Editing a minibinder against a Xanthomonas YCII-related domain-containing protein

Target sequence: MVYIITLTYRVAAQALSVHLQAHQQWLRAQLDAGLFLAAGPSDDGMGGIVLAHTTDRTALERAVAADPFVVHQLVDVSVQGFTPVVRAEGFLNG

Starting binder sequence: MSERMKEIRRKFRRTAEEYARLADLGYDSEALYEVAEFGYKILEEGSDDDIEFSYLLSKAILRLYRKEGYPVEYVD

Predicted structure:
């Protein structure tokens, strides 16, 4: 299943910058583990978006809860899943 | 190295320097110096993907600083 994870900043830039390094390290680890497919800042500048692929929603939620931005209550989190029954050639296929 | 990656590296260095400049002015100096130092380390040791991601995230937060009224002089 594919998951769209939306992080929305709850705090000012100062609090975000304190945890920026730890957040980046967490995100790299989840990308390297293959749980996250892509991530980036949202275009409105008020948060970030993560695309994930897994069969284990509970493991996904634990990984998201470990984000330093979540741990320190810097963001609101939304997790929405869907099955990509219609997809571009090469999406999630090697 | 590609010309695109050379430009990203240059912009990231400027972004890290802007965090250091704000810290020099007294804006949350310890945290902003740490952001700048992490940026310099990624530029020296990171993969192209790490550099580009770190640049985009640090730029997004710097834009948020500017929106909040901090005297940001450089953000791409």
């Amino acid at each position: 299943m594919v998951y769209i994870i939306t992080l929305t900043y709850r705090v000012a830039a100062q609090a975000l910058s304190v945890h920026l390094q730890a957040h980046q390290q967490w995100l790299r680890a989840q990308l390297d583990a293959g749980l996250f497919l892509a991530a980036g800042p949202s275009d409105d500048g008020m948060g970030g978006i993560v695309l994930a692929h897994t069969t284990d929603r509970t493991a996904l939620e634990r990984a998201v809860a470990a984000d330093p931005f979540v741990v320190h209550q810097l963001v609101d989190v939304s997790v929405q899943g869907f099955t990509p029954v219609v997809r571009a050639e090469g999406f999630l296929n090697g | 190295m590609s010309e695109r990656m050379k430009e990203i590296r240059r912009k990231f260095r400027r972004t890290a320097e802007e965090y250091a400049r704000l810290a020099d002015l007294g804006y949350d100096s310890e945290a902003l110096y740490e952001v700048a130092e992490f940026g310099y380390k990624i530029l020296e040791e990171g993969s192209d993907d790490d550099i580009e991601f770190s640049y985009l995230l640090s730029k997004a937060i710097l834009r948020l600083y500017r929106k909040e009224g901090y005297p940001v002089e450089y953000v791409d």

The site on this YCII-related protein combines a helical stretch, from A13 to R28, with neighbouring strands and loops around Y9, P41 and G45. The binder's second helix lies against target S17, V18, Q21 and Q24. Its third helix spans the site, from a salt bridge between D50 and target R28 to a hydrogen bond between E68 and the backbone of target A13. All structures and binding changes here come from a computational model, not from measurement.

Design 1 makes the binder edits D28→Y and A60→L, and computed binding falls sharply. Originally, D28 rests against target Q14 and A60 against target P41. The larger replacements may crowd these spots, but the model cannot place the variant reliably.

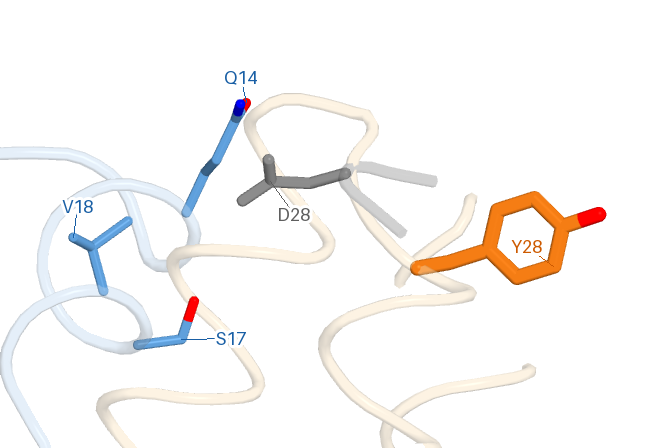
D28→Y is overlaid on the earlier pose near target Q14, S17 and V18, with the old side chain gray, the new one orange and target residues blue. Only one of the repeated predictions is pictured each time, with dashes for its possible hydrogen bonds; some don't hold up in repeat predictions, and the text doesn't count them.

Design 2 combines L57→Q, K67→N and E68→K and is predicted to bind far more weakly than the start. It removes a leucine that meets target L20 and Q24, and reverses the charge facing the target A13 backbone. Either could be costly, though the new contacts are uncertain.

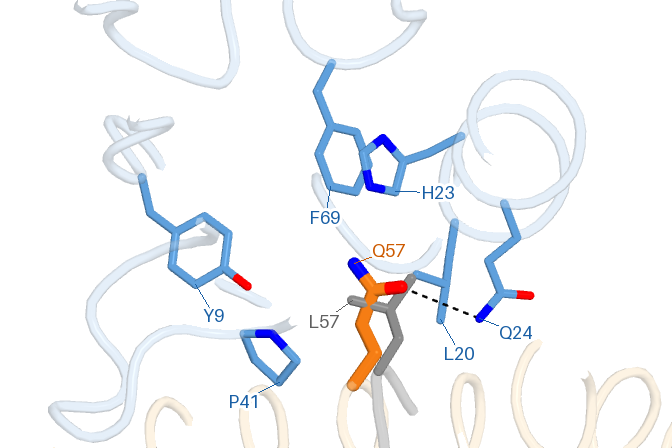
L57→Q is shown near target L20, H23 and Q24.

In design 3, F38→N and Y65→F are predicted to weaken binding greatly. The ring that covers target Q21 and Q24 is gone, as is the hydroxyl suited to bonding with target S17. No trustworthy structure emerges, and the two effects cannot be separated.

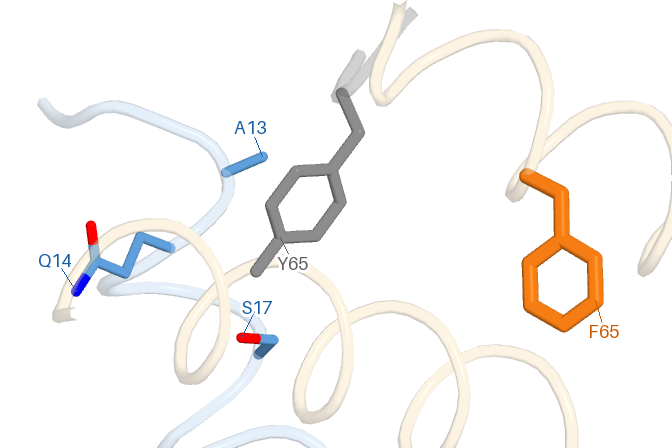
Y65→F is overlaid on the earlier pose beside target A13, Q14 and S17.

Design 4 carries F38→T, S54→K and Y65→N, and computed binding again drops steeply. Losing two aromatic rings from the target helix is a plausible cause, but this variant's placement is also unresolved.

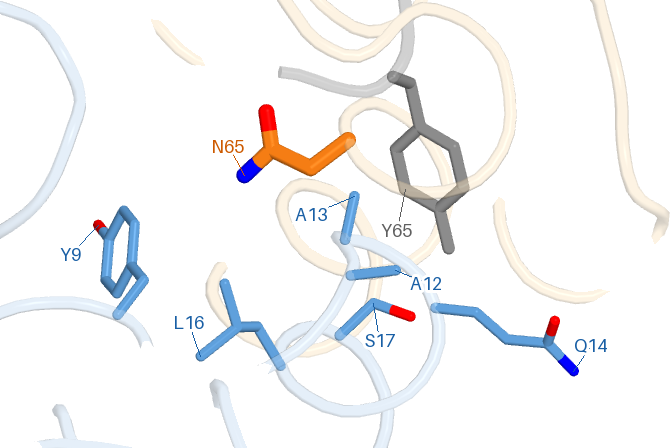
Y65→N is overlaid on the earlier pose near target A13, Q14 and S17.

With L64→S and E68→I, design 5 is predicted to bind much more weakly. Serine offers little to replace leucine's contact with target Y9 and A13, and an isoleucine side chain cannot accept a backbone hydrogen bond. Without a dependable pose, these explanations remain inferences. The start is still the running best.

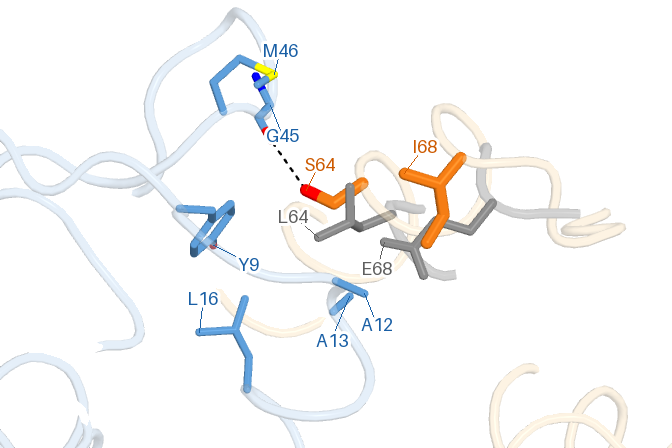
L64→S and E68→I are shown near target Y9, A12 and A13.

Design 6 introduces A60→Q and K67→R, which are predicted to strengthen binding. Where alanine simply touches target P41, glutamine reaches target Y9 and G45, and its amide hydrogen-bonds to Y9 and the backbone of target G47. Binder position 67 only grazes target M46 before and after, so Q60 makes the more visible change, although neither edit is tested alone. Both enter the running best.

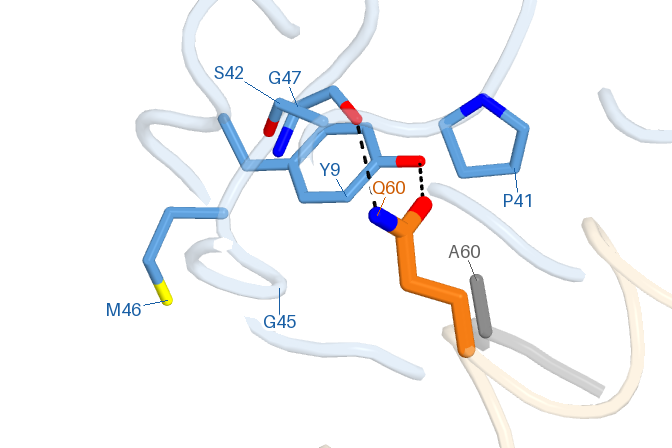
A60→Q is shown among target Y9, P41, G45 and G47.

Design 7 adds K41→R, F53→Y and L64→M, and computed binding goes up. R41 hydrogen-bonds to target Q21, whereas the lysine has no steady partner. Y53 keeps a ring against target L27, G40 and P41 while its hydroxyl allows a bond to target H23. Flexible M64 stays on target Y9 and trades target M46 for A13 and L16. Some binder contacts with target Q24 disappear, but the gains apparently outweigh them, and all three edits are carried forward.

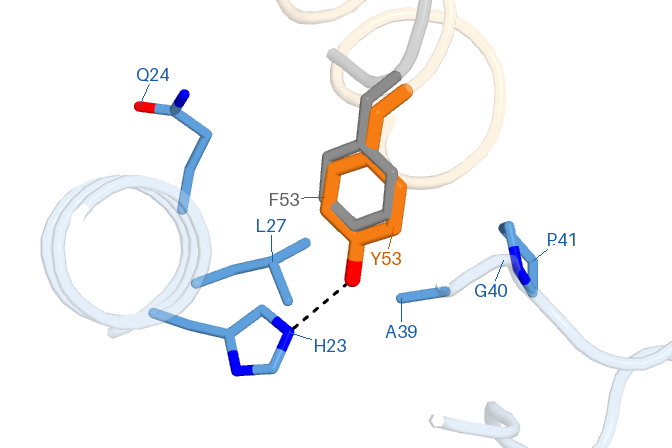
F53→Y is shown with target H23, L27, G40 and P41.

In design 8, F38→Y, Q60→F and E68→V send computed binding far below the running best. Y38 keeps the same neighbours as phenylalanine. F60 still meets target Y9 and G45 but lacks glutamine's hydrogen bonds, and V68 lets go of target A12 and A13. The combined loss of polar contacts may explain the drop.

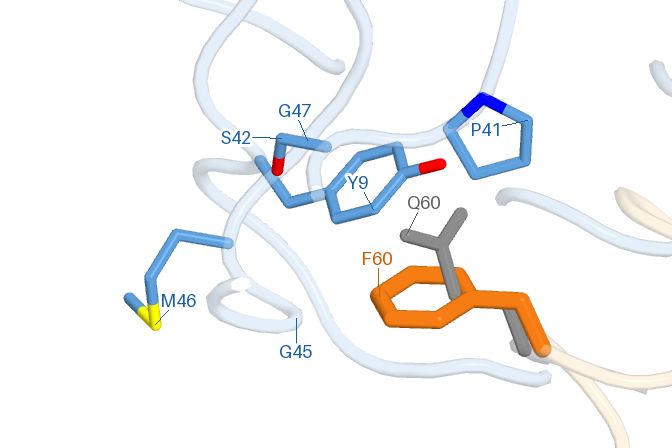
Q60→F is shown near target Y9, G45 and G47.

Design 9, with F38→R, Y53→Q and L57→Y, is predicted to bind far more weakly. R38 bonds to target Q21, but binder R41 stops doing so. Q53 hardly reaches the target, and although Y57 takes over target L27, G40 and P41, the bond to target H23 is lost. Covering that patch from another position seems insufficient in this combination.

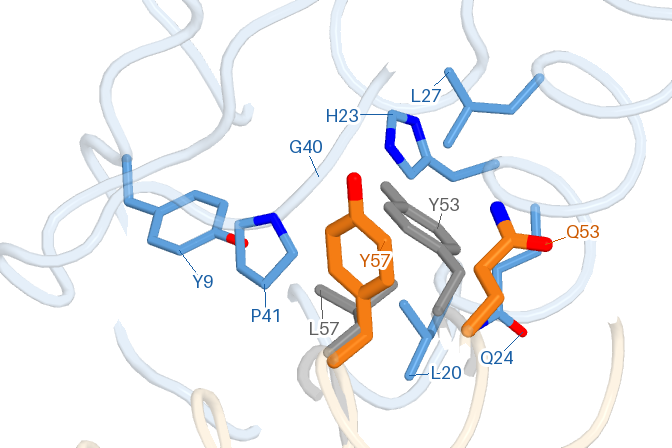
L57→Y and Y53→Q are shown with target L20, H23, L27 and P41.

Design 10 makes A31→L and S58→T and is predicted to bind more tightly. Both original residues only skim the target. Leucine now extends across target Q14, S17 and V18, while threonine, with its extra methyl group, meets target L20. Binder V35 also shifts from target S17 to L20. Modest added bulk appears to fill spare room, and this becomes the running best.

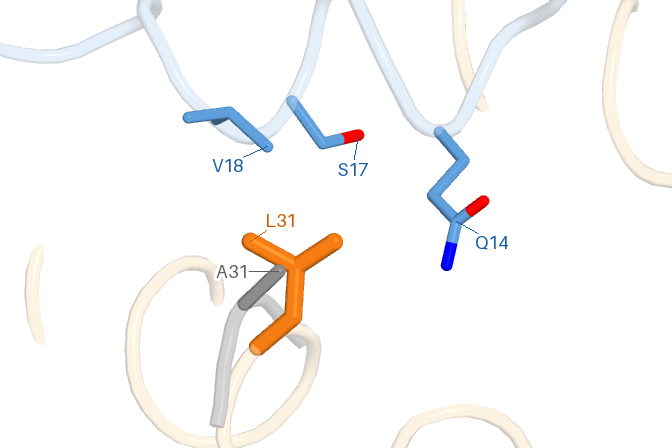
A31→L is shown beside target Q14, S17 and V18.

Design 11 pairs Q60→F with Y65→I, and computed binding goes down sharply. Position 60 loses its bonds to target Y9 and G47. I65 retains target A13 but gives up target Q14 and the bond to S17, suggesting that nonpolar contact alone is a poor substitute across this pair.

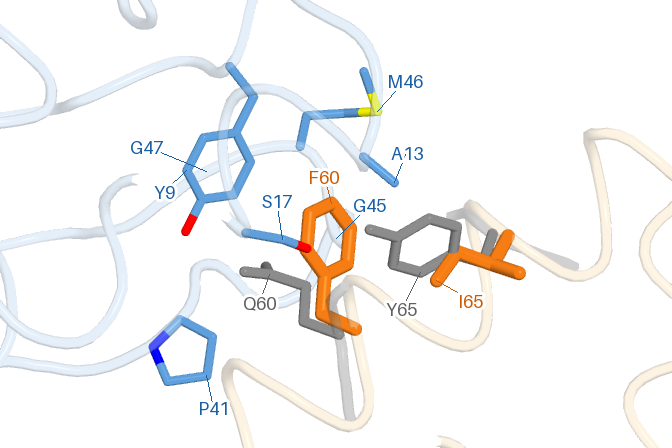
Q60→F and Y65→I are shown with target Y9, A13, S17 and G47.

In design 12, Y53→T and M64→Y are predicted to weaken binding greatly. Y64 gains contacts, including a hydrogen bond to the backbone of target V11. The short T53, however, leaves the target patch around H23, L27 and P41 for Q24 and R28. That loss may dominate, or a rigid ring may suit position 64 poorly.

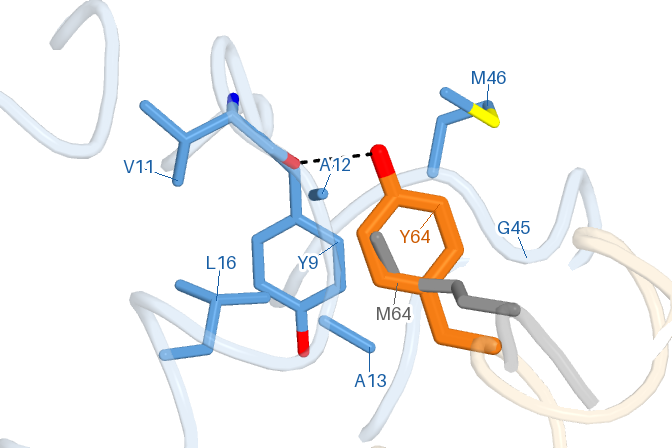
M64→Y is shown near target Y9, V11, A13 and L16.

Design 13 tries M64→F and E68→H, with a large fall in computed binding. F64 keeps target Y9 and L16 but loses A13, and H68 finds no lasting partner. Binder Y65 picks up a bond to the target A13 backbone, apparently without making up for these losses.

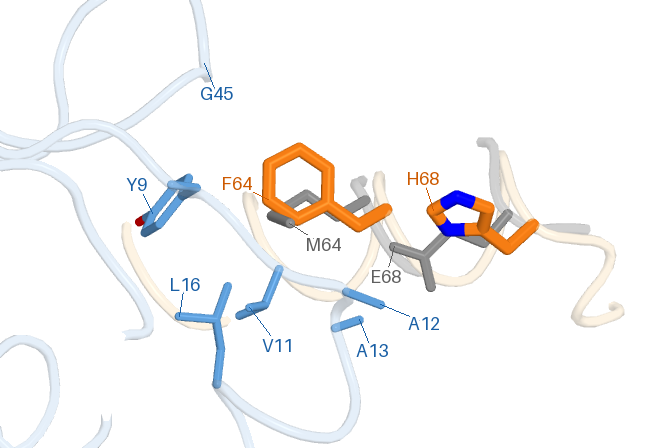
M64→F and E68→H are shown near target Y9, A12, A13 and L16.

With R41→K and Q60→S, design 14 leaves computed binding about unchanged. The hydrogen bonds to target Q21, Y9 and G47 all vanish, and serine touches only target G45. The contacts do not explain this tolerance, which cautions against blaming earlier drops on position 60 alone. Design 10 remains the running best.

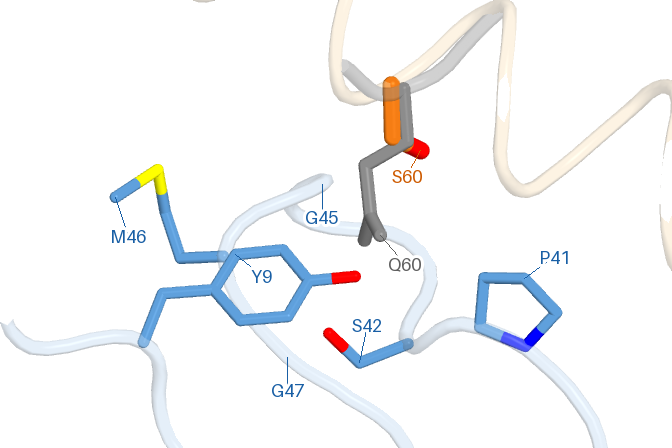
Q60→S is shown near target Y9, G45 and G47.

Design 15 makes R41→W and I61→P, and computed binding goes down. Tryptophan loses the bond to target Q21, though design 14 tolerates that loss. Proline keeps target A13 and L20 but no longer reaches L16. Lacking a backbone amide hydrogen, it may also disturb the binder's third helix.

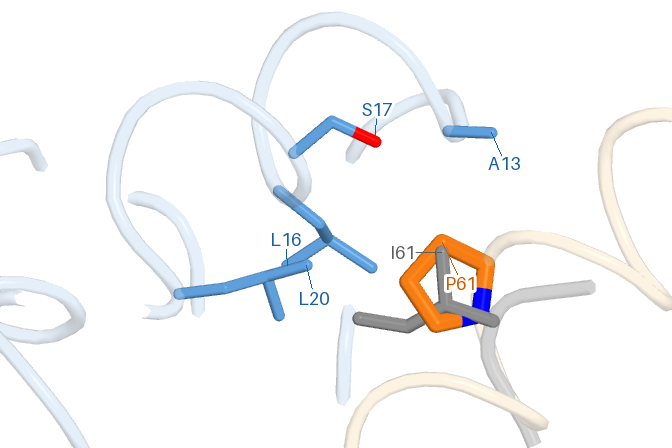
I61→P is shown beside target A13, L16 and L20.

Design 16, carrying D50→P and M64→F, is predicted to bind much more weakly. Proline forfeits the salt bridge to target R28 and the hydrogen bond to target Q24. F64 keeps methionine's partners, yet binder Q60 loses hold of target Y9, so the ring may be unsettling its neighbour.

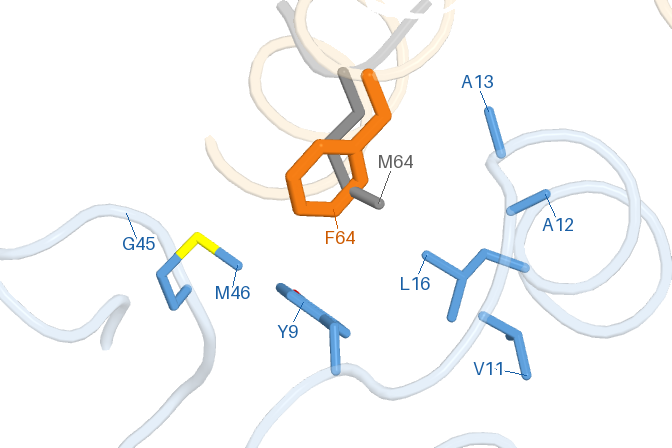
M64→F is shown with target Y9, A13 and L16.

In design 17, L57→Q and Q60→W make little difference to computed binding. Q57 stays against target L20, adds target F69 and hydrogen-bonds to target H23. W60 leaves target Y9 to lie along target D43, D44 and G45. New contacts may balance the lost ones, and neither edit is kept.

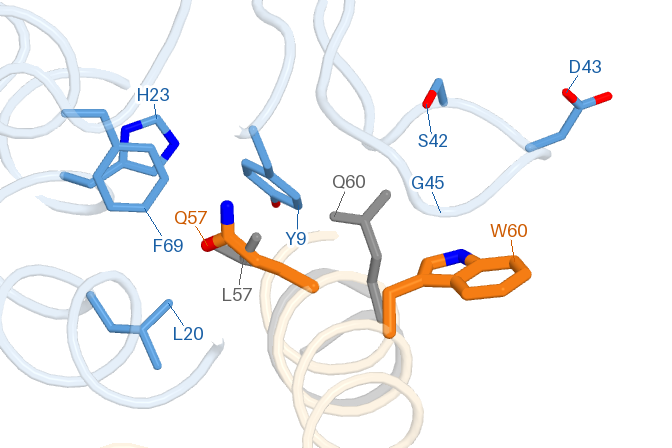
Q60→W and L57→Q are shown with target L20, H23, D43, G45 and F69.

Design 18 combines D50→E, Q60→Y and M64→L, and computed binding drops steeply. E50 preserves the salt bridge to target R28 but not the bond to target Q24. Y60 exchanges glutamine's bonds for one to the target G45 backbone, L64 loses target Y9 and L16, and binder I61 parts from target L20. Several small losses may add up.

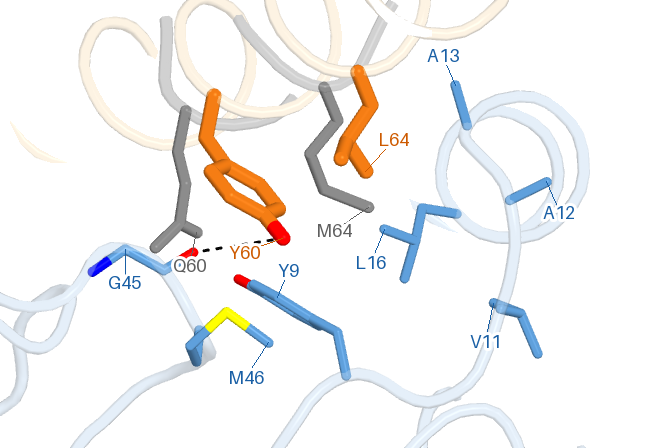
Q60→Y and M64→L are shown near target Y9, A13, L16 and G45.

The best overall is design 10, which is predicted to bind far more tightly than the start. It carries A31→L, K41→R, F53→Y, S58→T, A60→Q, L64→M and K67→R.

Final binder sequence: MSERMKEIRRKFRRTAEEYARLADLGYDSELLYEVAEFGYRILEEGSDDDIEYSYLLTKQILRMYRREGYPVEYVD

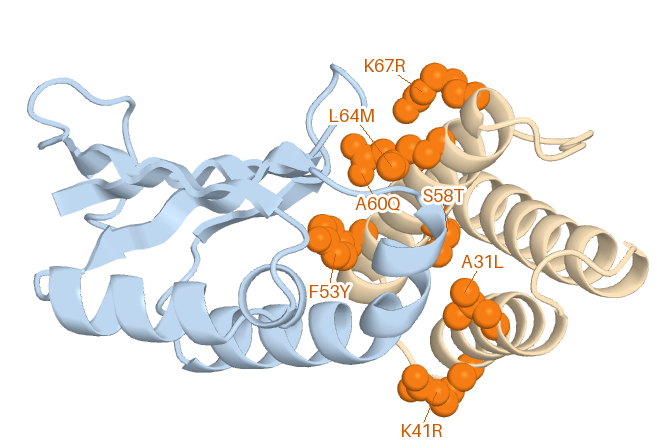
The final complex is shown with the target pale blue, the binder pale orange and side chains that differ from the start as orange spheres.

Against this target, the predictions favor a binder with a largely nonpolar centre and an acidic anchor at each end. Binder V35, L57, T58 and I61 gather around target L20, L31 adds bulk by target V18, and flexible M64 spans target Y9, A13 and L16. The anchors are D50, facing target Q24 and R28, and E68, facing the target A13 backbone. Aromatic rings are favored at binder positions 38, 53 and 65, with tyrosines at the latter two bonding to target H23 and S17. Binder Q60 and R41 add hydrogen bonds but, like L57, can be replaced in some combinations.

Because the edits come in groups, the warnings about single positions are inferences. The predictions disfavor removing those three rings, altering either acidic anchor, putting a ring at position 64, or placing proline in the third helix.